# Meeting an acidic patch: a nanobody against a DUF6953 family protein

How does a small binding domain hold a surface crowded with negative charge? Glutamates dominate this site, but tyrosines and an arginine sit among them. Positive groups can answer the acids and flat or greasy surface can cover the rings, yet the arginine may repel the very charge that its neighbours attract.

The target is a DUF6953 family protein from Kocuria; the sequence shown may be one domain of it. The binder is a nanobody, a single antibody domain that binds mainly through three loops, CDR1, CDR2 and CDR3. Structures and binding changes alike are computed predictions, and none has been confirmed by measurement.

Target sequence: MTTAQTVAEWLIDRIRAEETLYLEEAVYLIEYEFGSEWVYDDINNSPAIQRSVLDVFRTLHGGAIQWDNAERCWTDSPRRP

Starting nanobody: QVQLQESGGGLVQPGGSLRLSCAASGFLGIFAIVGWFRQAPGKEREFVAASNLKRGTTNYADSVKGRFTISTDNAKNTVYLQMNSLNSGDTAVYYCAAGFKRSAPGPREKDYKYWGQGTQVTVSS

Predicted complex (target, then binder):
Amino acid sequence: MTTAQTVAEWLIDRIRAEETLYLEEAVYLIEYEFGSEWVYDDINNSPAIQRSVLDVFRTLHGGAIQWDNAERCWTDSPRRP
Amino acid sequence: QVQLQESGGGLVQPGGSLRLSCAASGFLGIFAIVGWFRQAPGKEREFVAASNLKRGTTNYADSVKGRFTISTDNAKNTVYLQMNSLNSGDTAVYYCAAGFKRSAPGPREKDYKYWGQGTQVTVSS
């Protein structure tokens, strides 16, 4: 049975494995792996992940994963240049 | 799970034309950048053409500019490369590629996540 925890753990594992994961890619993969109930188009017709997943995701990584708003992607390497 | 499959390659005479197709197994519209690269025997793979679907821009290698045109058909989830005025220097395996980086300029292979298997284009003298 798929839960928000399951999807959030998968999302973290995918980001860590690939170092960078784009939101549109993540939405596609989540729908493919877990079904359409975990994703939606927001009021701006932009792809989005259900809030229940994102709440767990943020709790689980605790700030270790960074969001890039310009590229709409997550990264797992919080390194300084 | 996204798959890209090229078709339309073959033998063509110098000065001839050919249209390559690249079918995407999912929605083409999820990508920010789509492009074509090519590799001749014994050479490094080189950039040919790209379309940034979020910015509405195209980019072409100097060697193909004016002769090749990249386009897309979202209804068919297909990327095209129209190749005109072909010469022996265009003989190569052509690869379709796609990625998610919104700022991708086009020529950098690292900006592309998914790649096709390639289709052979041979321009016989």

Numbering runs sequentially along each chain. On the target, Glu18, Glu24, Glu25 and Tyr28 lie in helices, Tyr22 and Arg72 in strands, and Ala70 and Glu71 in loops. In the starting model, the binder's Ile30 (CDR1) rests on Tyr28, Lys54 (CDR2) forms a salt bridge with Glu24, and Phe100 (CDR3) covers Tyr22 and Glu25. Also in CDR3, Arg102 and Ser103 engage Glu71, Arg102 pairs with Glu24, and Lys113 pairs with Glu18 and Glu25. This design is the first template.

## CDR1 and the middle of CDR3

Is binding lost with Gly26Tyr, Ile30Tyr and Phe100His together? No, the prediction is a plain gain, and this mutant becomes the template. Tyr26 now rests on the target's Tyr28, which Gly26 only grazed. Tyr30 reaches Glu24 and Glu25 as well as Tyr28, while His100 keeps Phe100's contacts with Tyr22 and Glu25. Lys54 loses its salt bridge with Glu24, and Tyr114 its hydrogen bond to Glu25. The wider aromatic contact in CDR1 probably helps, but the three edits are not separated.

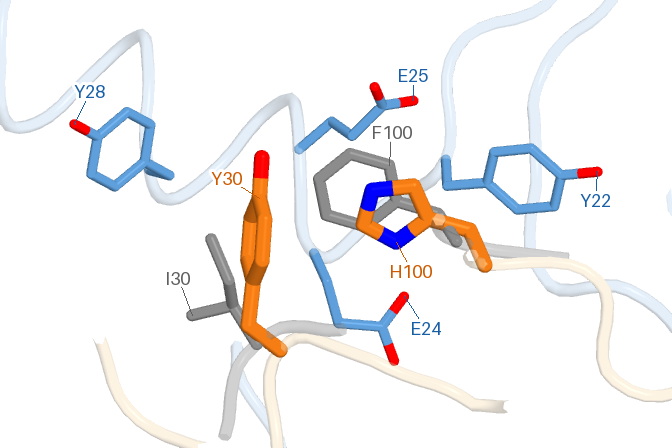
Phe100His and Ile30Tyr near target residues Tyr22, Glu24, Glu25 and Tyr28, with old side chains gray, new ones orange and target residues blue. Only one of the repeated predictions is pictured each time, with dashes for its possible hydrogen bonds; the text follows the consensus of the predictions, so the two can differ.

Do Tyr30Leu, Arg102Pro and Ser103Met strengthen how the binder holds onto the target? No, binding is predicted to get much weaker, and the template stays. In the template, Arg102 pairs with Glu24, touches Arg72 and Glu71, and hydrogen-bonds to Glu71 through its backbone; Ser103 also hydrogen-bonds to Glu71. The mutant's model is too uncertain to show what replaces these contacts. Proline carries no charge to offer Glu24, a likely part of the loss, though the edits came as a set.

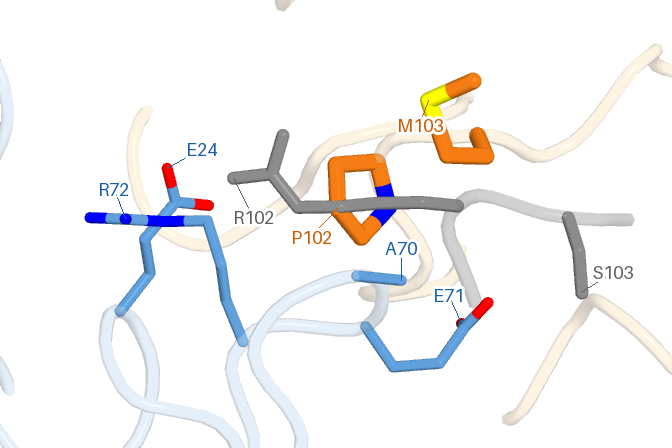
Arg102Pro and Ser103Met, with target residues Glu24, Ala70, Glu71 and Arg72.

Could Lys101Asn, on its own, boost the binder's affinity for the target? No, affinity is predicted to fall by a large margin, so the template is unchanged. Lys101 only skims the target's Tyr22 and Glu71, and no reliable placement emerges for Asn101. Asparagine gives up a positive charge near an acid, which may matter, but such slight contact doesn't account for so large a drop.

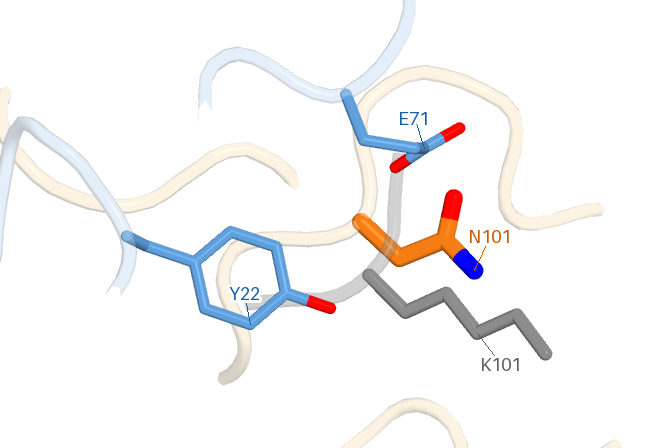
Lys101Asn beside target residues Tyr22 and Glu71.

Up, down or flat: predicted binding after Tyr30Arg, Ser103Tyr and Lys113Phe? Far down, and the template stands. The edits replace Tyr30's contacts with Glu24, Glu25 and Tyr28, Ser103's hydrogen bonds to Glu71, and Lys113's salt bridges with Glu18 and Glu25. Where the new side chains settle is unclear. Phenylalanine cannot answer the two glutamates' charge as lysine does, which probably contributes, but blame can't be divided among the three.

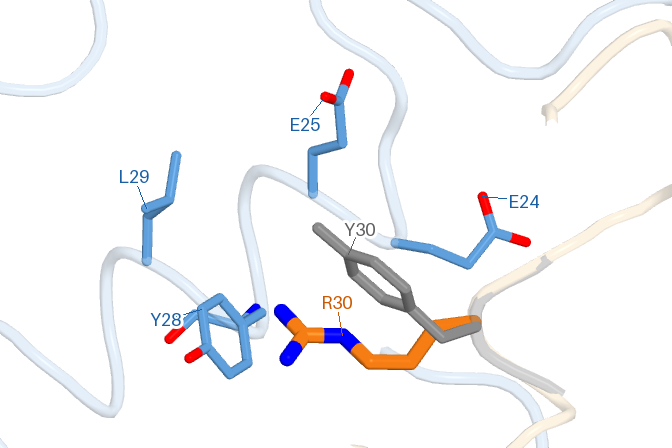
Tyr30Arg laid onto the earlier design's pose, with target residues Glu24, Glu25, Tyr28 and Leu29.

Do Tyr30Phe, Arg102Tyr and Ser103Asp make the association less stable? Yes, it is predicted to become far less stable, and the template is kept. Tyr30's contacts on the helix and the Arg102 and Ser103 contacts around Glu71 are all put at risk, with no dependable view of their replacements. Aspartate at 103 brings negative charge towards the target's Glu71, a plausible source of repulsion. The result belongs to the whole set, so it doesn't show whether phenylalanine alone could serve at position 30.

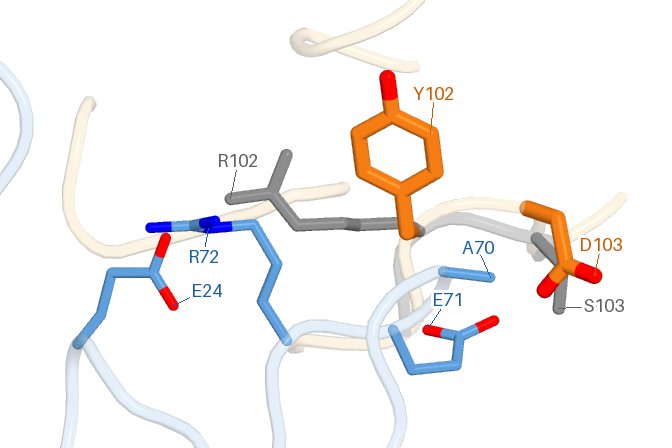
Arg102Tyr and Ser103Asp laid onto the earlier design's pose, with target residues Glu24, Ala70, Glu71 and Arg72.

Is binding lost with Tyr30Val, Lys101Gln and Arg102Trp? Yes, a large decline is predicted, and the template holds its place. Tyr30 covers Glu24, Glu25 and Tyr28, Lys101 lightly meets Tyr22 and Glu71, and Arg102 pairs with Glu24 beside Glu71. The mutant's own contacts can't be read with confidence. Two of the edits remove positive charge from an acidic site, which probably hurts, though valine's smaller surface may matter too.

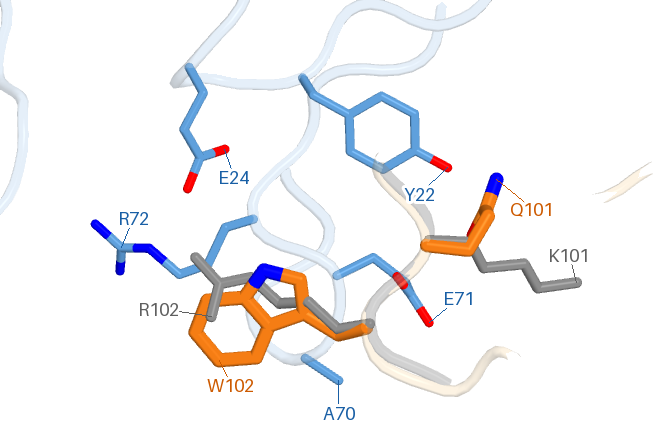
Arg102Trp and Lys101Gln laid onto the earlier design's pose, with target residues Tyr22, Glu24, Ala70, Glu71 and Arg72.

## Tyr30, Tyr114 and their neighbours

Do Tyr26Asp, Tyr30Trp and Tyr114Met strengthen the binder's hold? No, binding is predicted to weaken greatly, and the template remains. Tyr26 rests on the target's Tyr28, Tyr30 spans Glu24, Glu25 and Tyr28, and Tyr114 just reaches Glu25. The model gives no trustworthy positions for the new residues. Aspartate adds negative charge to an already acidic neighbourhood, a likely cost, but tryptophan's and methionine's shares are unknown.

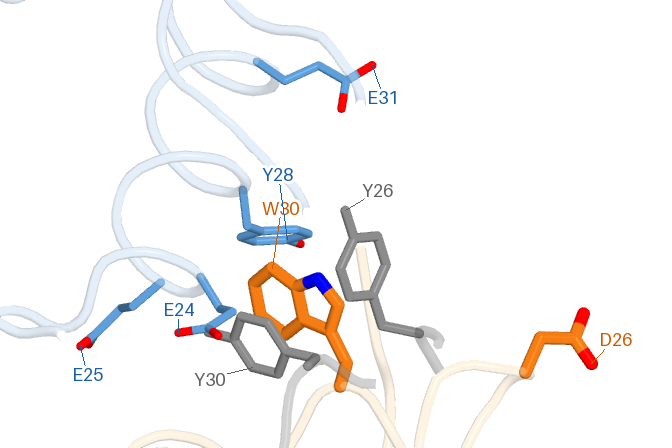
Tyr30Trp and Tyr26Asp, with target residues Glu24, Glu25, Tyr28 and Glu31.

Could Tyr30Arg, His100Phe and Lys101Arg boost affinity? No, a severe drop in affinity is predicted, and the template carries on. Here the new contacts are visible. Arg30 leaves Glu24, Glu25 and Tyr28 for a salt bridge with the target's Asp41 and contact with Pro47. Phe100 covers Tyr22, Glu24 and Glu25, Arg101 rests on Tyr22, Lys54 regains its salt bridge with Glu24, and Val2 gains a backbone hydrogen bond to Tyr28. Losing Tyr30's aromatic contact may outweigh these gains, but the contacts alone don't settle it.

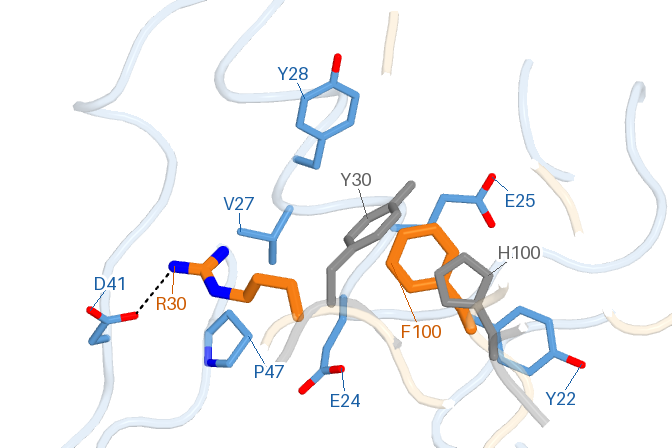
Tyr30Arg and His100Phe, with target residues Tyr22, Glu24, Glu25, Val27, Tyr28, Asp41 and Pro47.

Up, down or flat: predicted binding after Tyr30Val, Arg102Met and Tyr114Phe? Down, by a wide margin, so the template is retained. The edits affect Tyr30's hold on the helix, Arg102's salt bridge with Glu24 and contacts at Glu71, and Tyr114's faint touch on Glu25. No clear replacement contacts can be drawn. Methionine is uncharged, so it can't pair with Glu24 as arginine does; that probably contributes to the joint result.

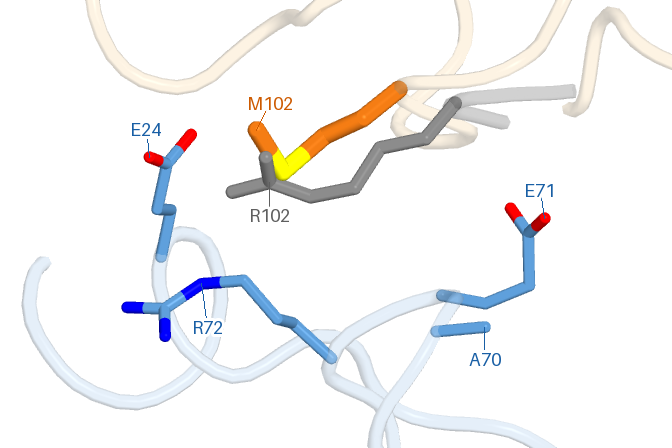
Arg102Met, with target residues Glu24, Ala70, Glu71 and Arg72.

Do Tyr26Gly, Tyr30Ile and Lys101Ser make the association less stable? Yes, much less stable by prediction, and the template is untouched. The first two edits restore the starting design's residues, while Ser101 is new. Tyr26 and Tyr30 both rest on the target's Tyr28, and Tyr30 also covers Glu24 and Glu25. The mutant's placement is unsure, but glycine has no side chain with which to cover Tyr28, a probable part of the loss.

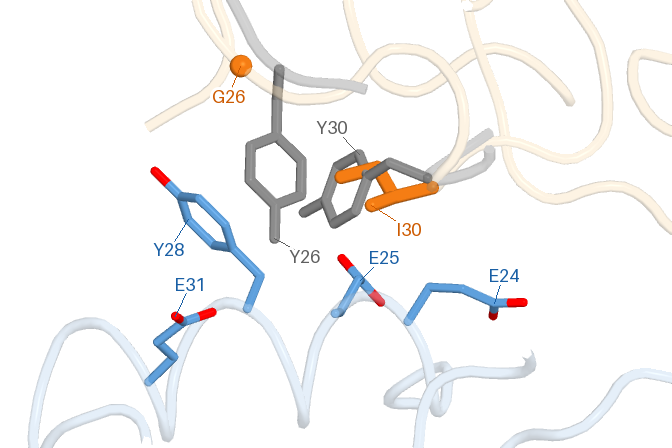
Tyr30Ile and Tyr26Gly laid onto the earlier design's pose, with target residues Glu24, Glu25, Tyr28 and Glu31.

Is binding lost with Tyr114Arg alone? Yes, a steep decline is predicted, and the template stays put. Tyr114 makes only slight contact with the target's Glu25, and Arg114 can't be placed reliably. Positive charge near a glutamate might be expected to help, so the contacts leave this result unexplained.

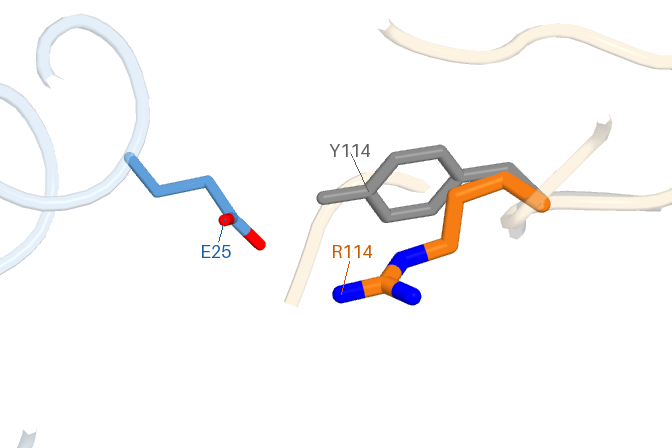
Tyr114Arg laid onto the earlier design's pose, with target residue Glu25.

Does Tyr30Asp, made alone, strengthen the binder's hold? No, binding is predicted to become far weaker, and the template is kept. Tyr30 lies against Glu24, Glu25 and Tyr28; Asp30 has no dependable position in the model. Its negative charge would probably be repelled by the two glutamates, and it lacks tyrosine's ring. This time the predicted loss belongs to position 30 alone.

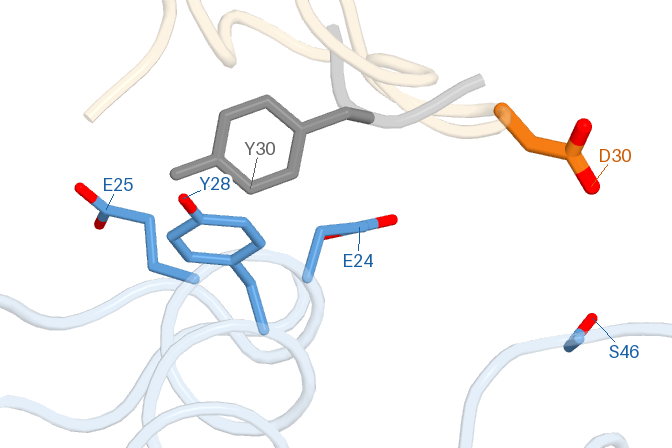
Tyr30Asp laid onto the earlier design's pose, with target residues Glu24, Glu25, Tyr28 and Ser46.

## CDR1, CDR2 and the Tyr22 contact

Could Tyr26Ile boost affinity? No, binding is predicted to stay level, and the template isn't replaced. Ile26 rests on the target's Tyr28 just as Tyr26 does. Both side chains offer nonpolar surface, which is probably why the exchange costs little.

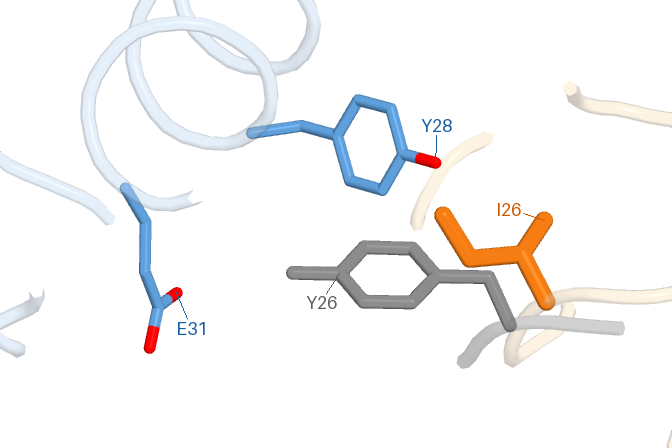
Tyr26Ile, with target residues Tyr28 and Glu31.

Up, down or flat: predicted binding after Gly29Lys, Lys54Arg and His100Phe? Down, plainly, and the template persists. Arg54 forms a salt bridge with Glu24, Phe100 extends from Tyr22 and Glu25 to Glu24, and Lys101 and Lys113 gain contact with Tyr22 and Glu25 respectively. Lys29, however, trades a graze of Glu24 for one of Asn45, and Tyr30 leaves Glu25 and Tyr28 for Pro47. That displacement of Tyr30 may explain the loss, though no single edit can be held responsible.

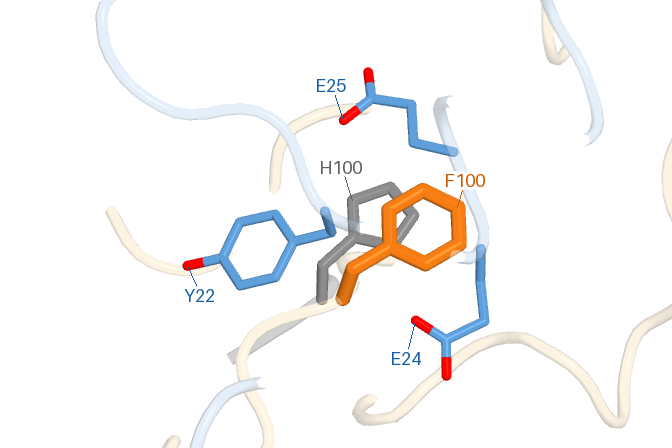
His100Phe, with target residues Tyr22, Glu24 and Glu25.

Do Tyr26Ile, Tyr30Ser and His100Met make the association less stable? Yes, the model predicts a large loss of stability, so the template survives. Ile26 still covers Tyr28, and Met100 still meets Tyr22 and Glu25, but Ser30 keeps only Glu24. Lys54 regains its salt bridge with Glu24 and Tyr114 its hydrogen bond to Glu25, while Arg102 loses its salt bridge with Glu24. Serine is too small to replace tyrosine's surface, a likely factor. Since Tyr26Ile alone is predicted to be neutral, suspicion falls on the other two edits, which remain unseparated.

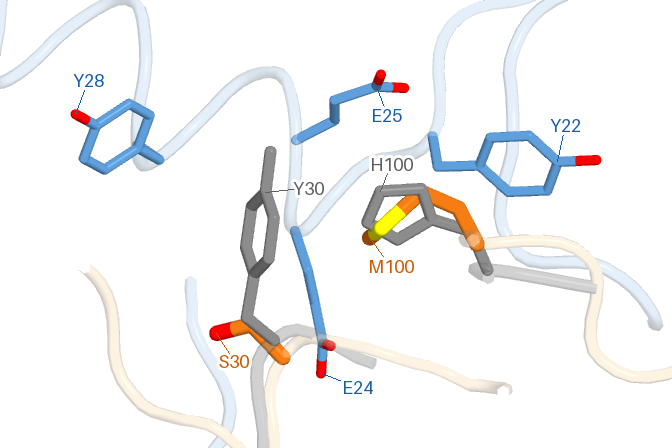
His100Met and Tyr30Ser, with target residues Tyr22, Glu24, Glu25 and Tyr28.

Is binding lost with Lys54Arg alone? No, it is predicted to be preserved, with no real change, and the template is carried forward. Lys54 merely grazes Glu24, whereas Arg54 forms a salt bridge with it. Both residues are positive, which may be why little changes, though the contacts don't show why the added bridge brings no benefit.

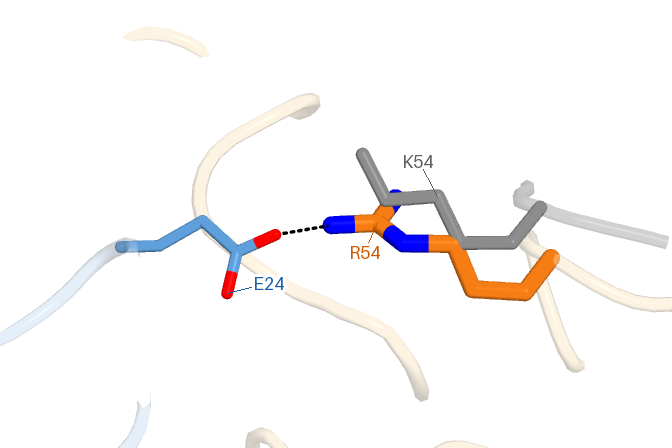
Lys54Arg beside target residue Glu24.

## Around Glu24 and Glu71

Do Tyr26His, Tyr30Asp and Ser103His strengthen the binder's hold? No, a much weaker hold is predicted, and the template endures. Tyr26's contact with Tyr28, Tyr30's with the helix and Ser103's hydrogen bonds to Glu71 are all exposed to change, and the new arrangement is unclear. Tyr30Asp alone is already predicted to be very costly, probably through charge repulsion, so this mutant says little about either histidine.

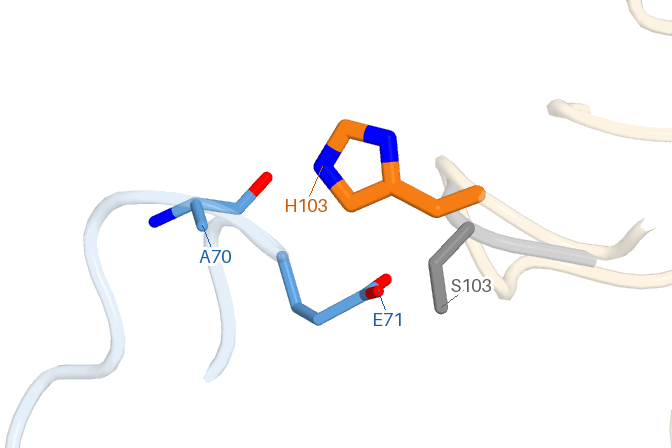
Ser103His laid onto the earlier design's pose, with target residues Ala70 and Glu71.

Could Tyr26Trp, Gly29Ala and Arg102Tyr boost affinity? No, affinity is predicted to drop heavily, and the template is unchanged. Tyr26 covers Tyr28, Gly29 just reaches Glu24, and Arg102 pairs with Glu24 and engages Glu71. What the new residues touch is uncertain. Tyrosine at 102 lacks the positive charge that suits Glu24, a probable contributor within a mixed set.

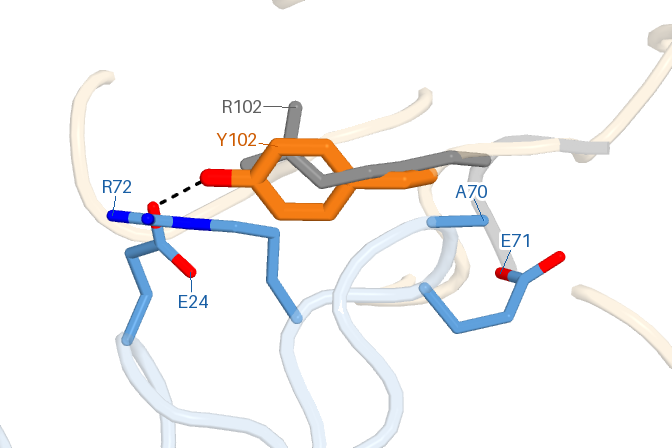
Arg102Tyr, with target residues Glu24, Ala70, Glu71 and Arg72.

Up, down or flat: predicted binding after Arg102Lys alone? Up, plainly, and this mutant becomes the template. Lys102 keeps the salt bridge with Glu24, the backbone hydrogen bond to Glu71 and the contacts with Glu71 and Arg72. Its side chain adds a hydrogen bond to Glu71's backbone, and the close approach of like charges at Arg72 is no longer seen. Keeping the charge while easing that repulsion probably explains the gain.

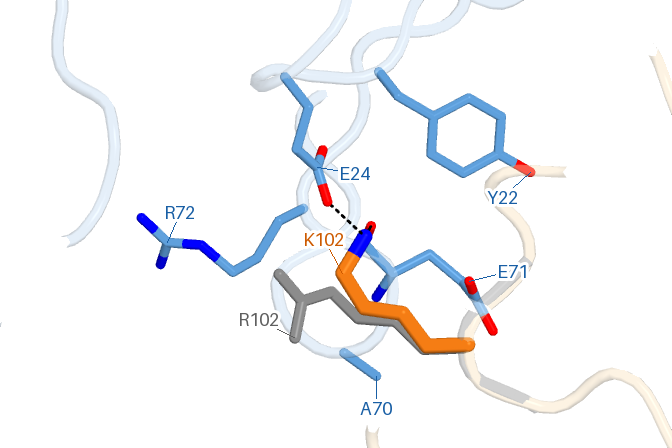
Arg102Lys, with target residues Tyr22, Glu24, Ala70, Glu71 and Arg72.

## The resulting interface

The last template is the overall best. It carries Gly26Tyr, Ile30Tyr, Phe100His and Arg102Lys, and is predicted to bind far better than the starting design. Confidence in its modelled interface is moderate.

Final nanobody: QVQLQESGGGLVQPGGSLRLSCAASYFLGYFAIVGWFRQAPGKEREFVAASNLKRGTTNYADSVKGRFTISTDNAKNTVYLQMNSLNSGDTAVYYCAAGHKKSAPGPREKDYKYWGQGTQVTVSS

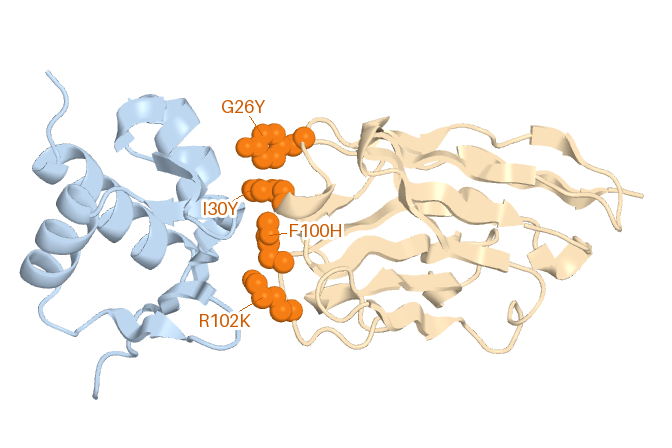
The whole final complex, with the target pale blue, the binder pale orange and the side chains that differ from the start shown as orange spheres.

## What this target wants from a binder

The predictions favor positive charge at binder position 102, facing the target's Glu24 and Glu71. Lysine is preferred to arginine there, probably because it sits more easily beside Arg72. Every uncharged replacement tried at 102 accompanies a large predicted loss, but always alongside other edits. Lys113 also suits the acidic site by pairing with Glu18 and Glu25; its one replacement, phenylalanine, was not tested alone.

At position 30, the predictions favor tyrosine, which spans Glu24, Glu25 and Tyr28. Aspartate is clearly disfavored, having fared badly alone. The other substitutes also fare poorly, but only in company, so their individual costs are unknown. Position 26 wants surface against Tyr28, and tyrosine and isoleucine are predicted to serve about equally.

Ser103 is best left in place for its hydrogen bonds to Glu71, although its replacements were never isolated. Lys101 and Tyr114 deserve caution: single edits to asparagine and arginine, respectively, are predicted to be very costly despite slight visible contact. Position 54 accepts lysine or arginine. At position 100, histidine belongs to the best design, but its advantage over phenylalanine or methionine remains unproven.

Above all, the predictions advise against placing negative charge near the glutamates, giving up the positive charge that answers them, or judging an edit only by the new contacts it makes.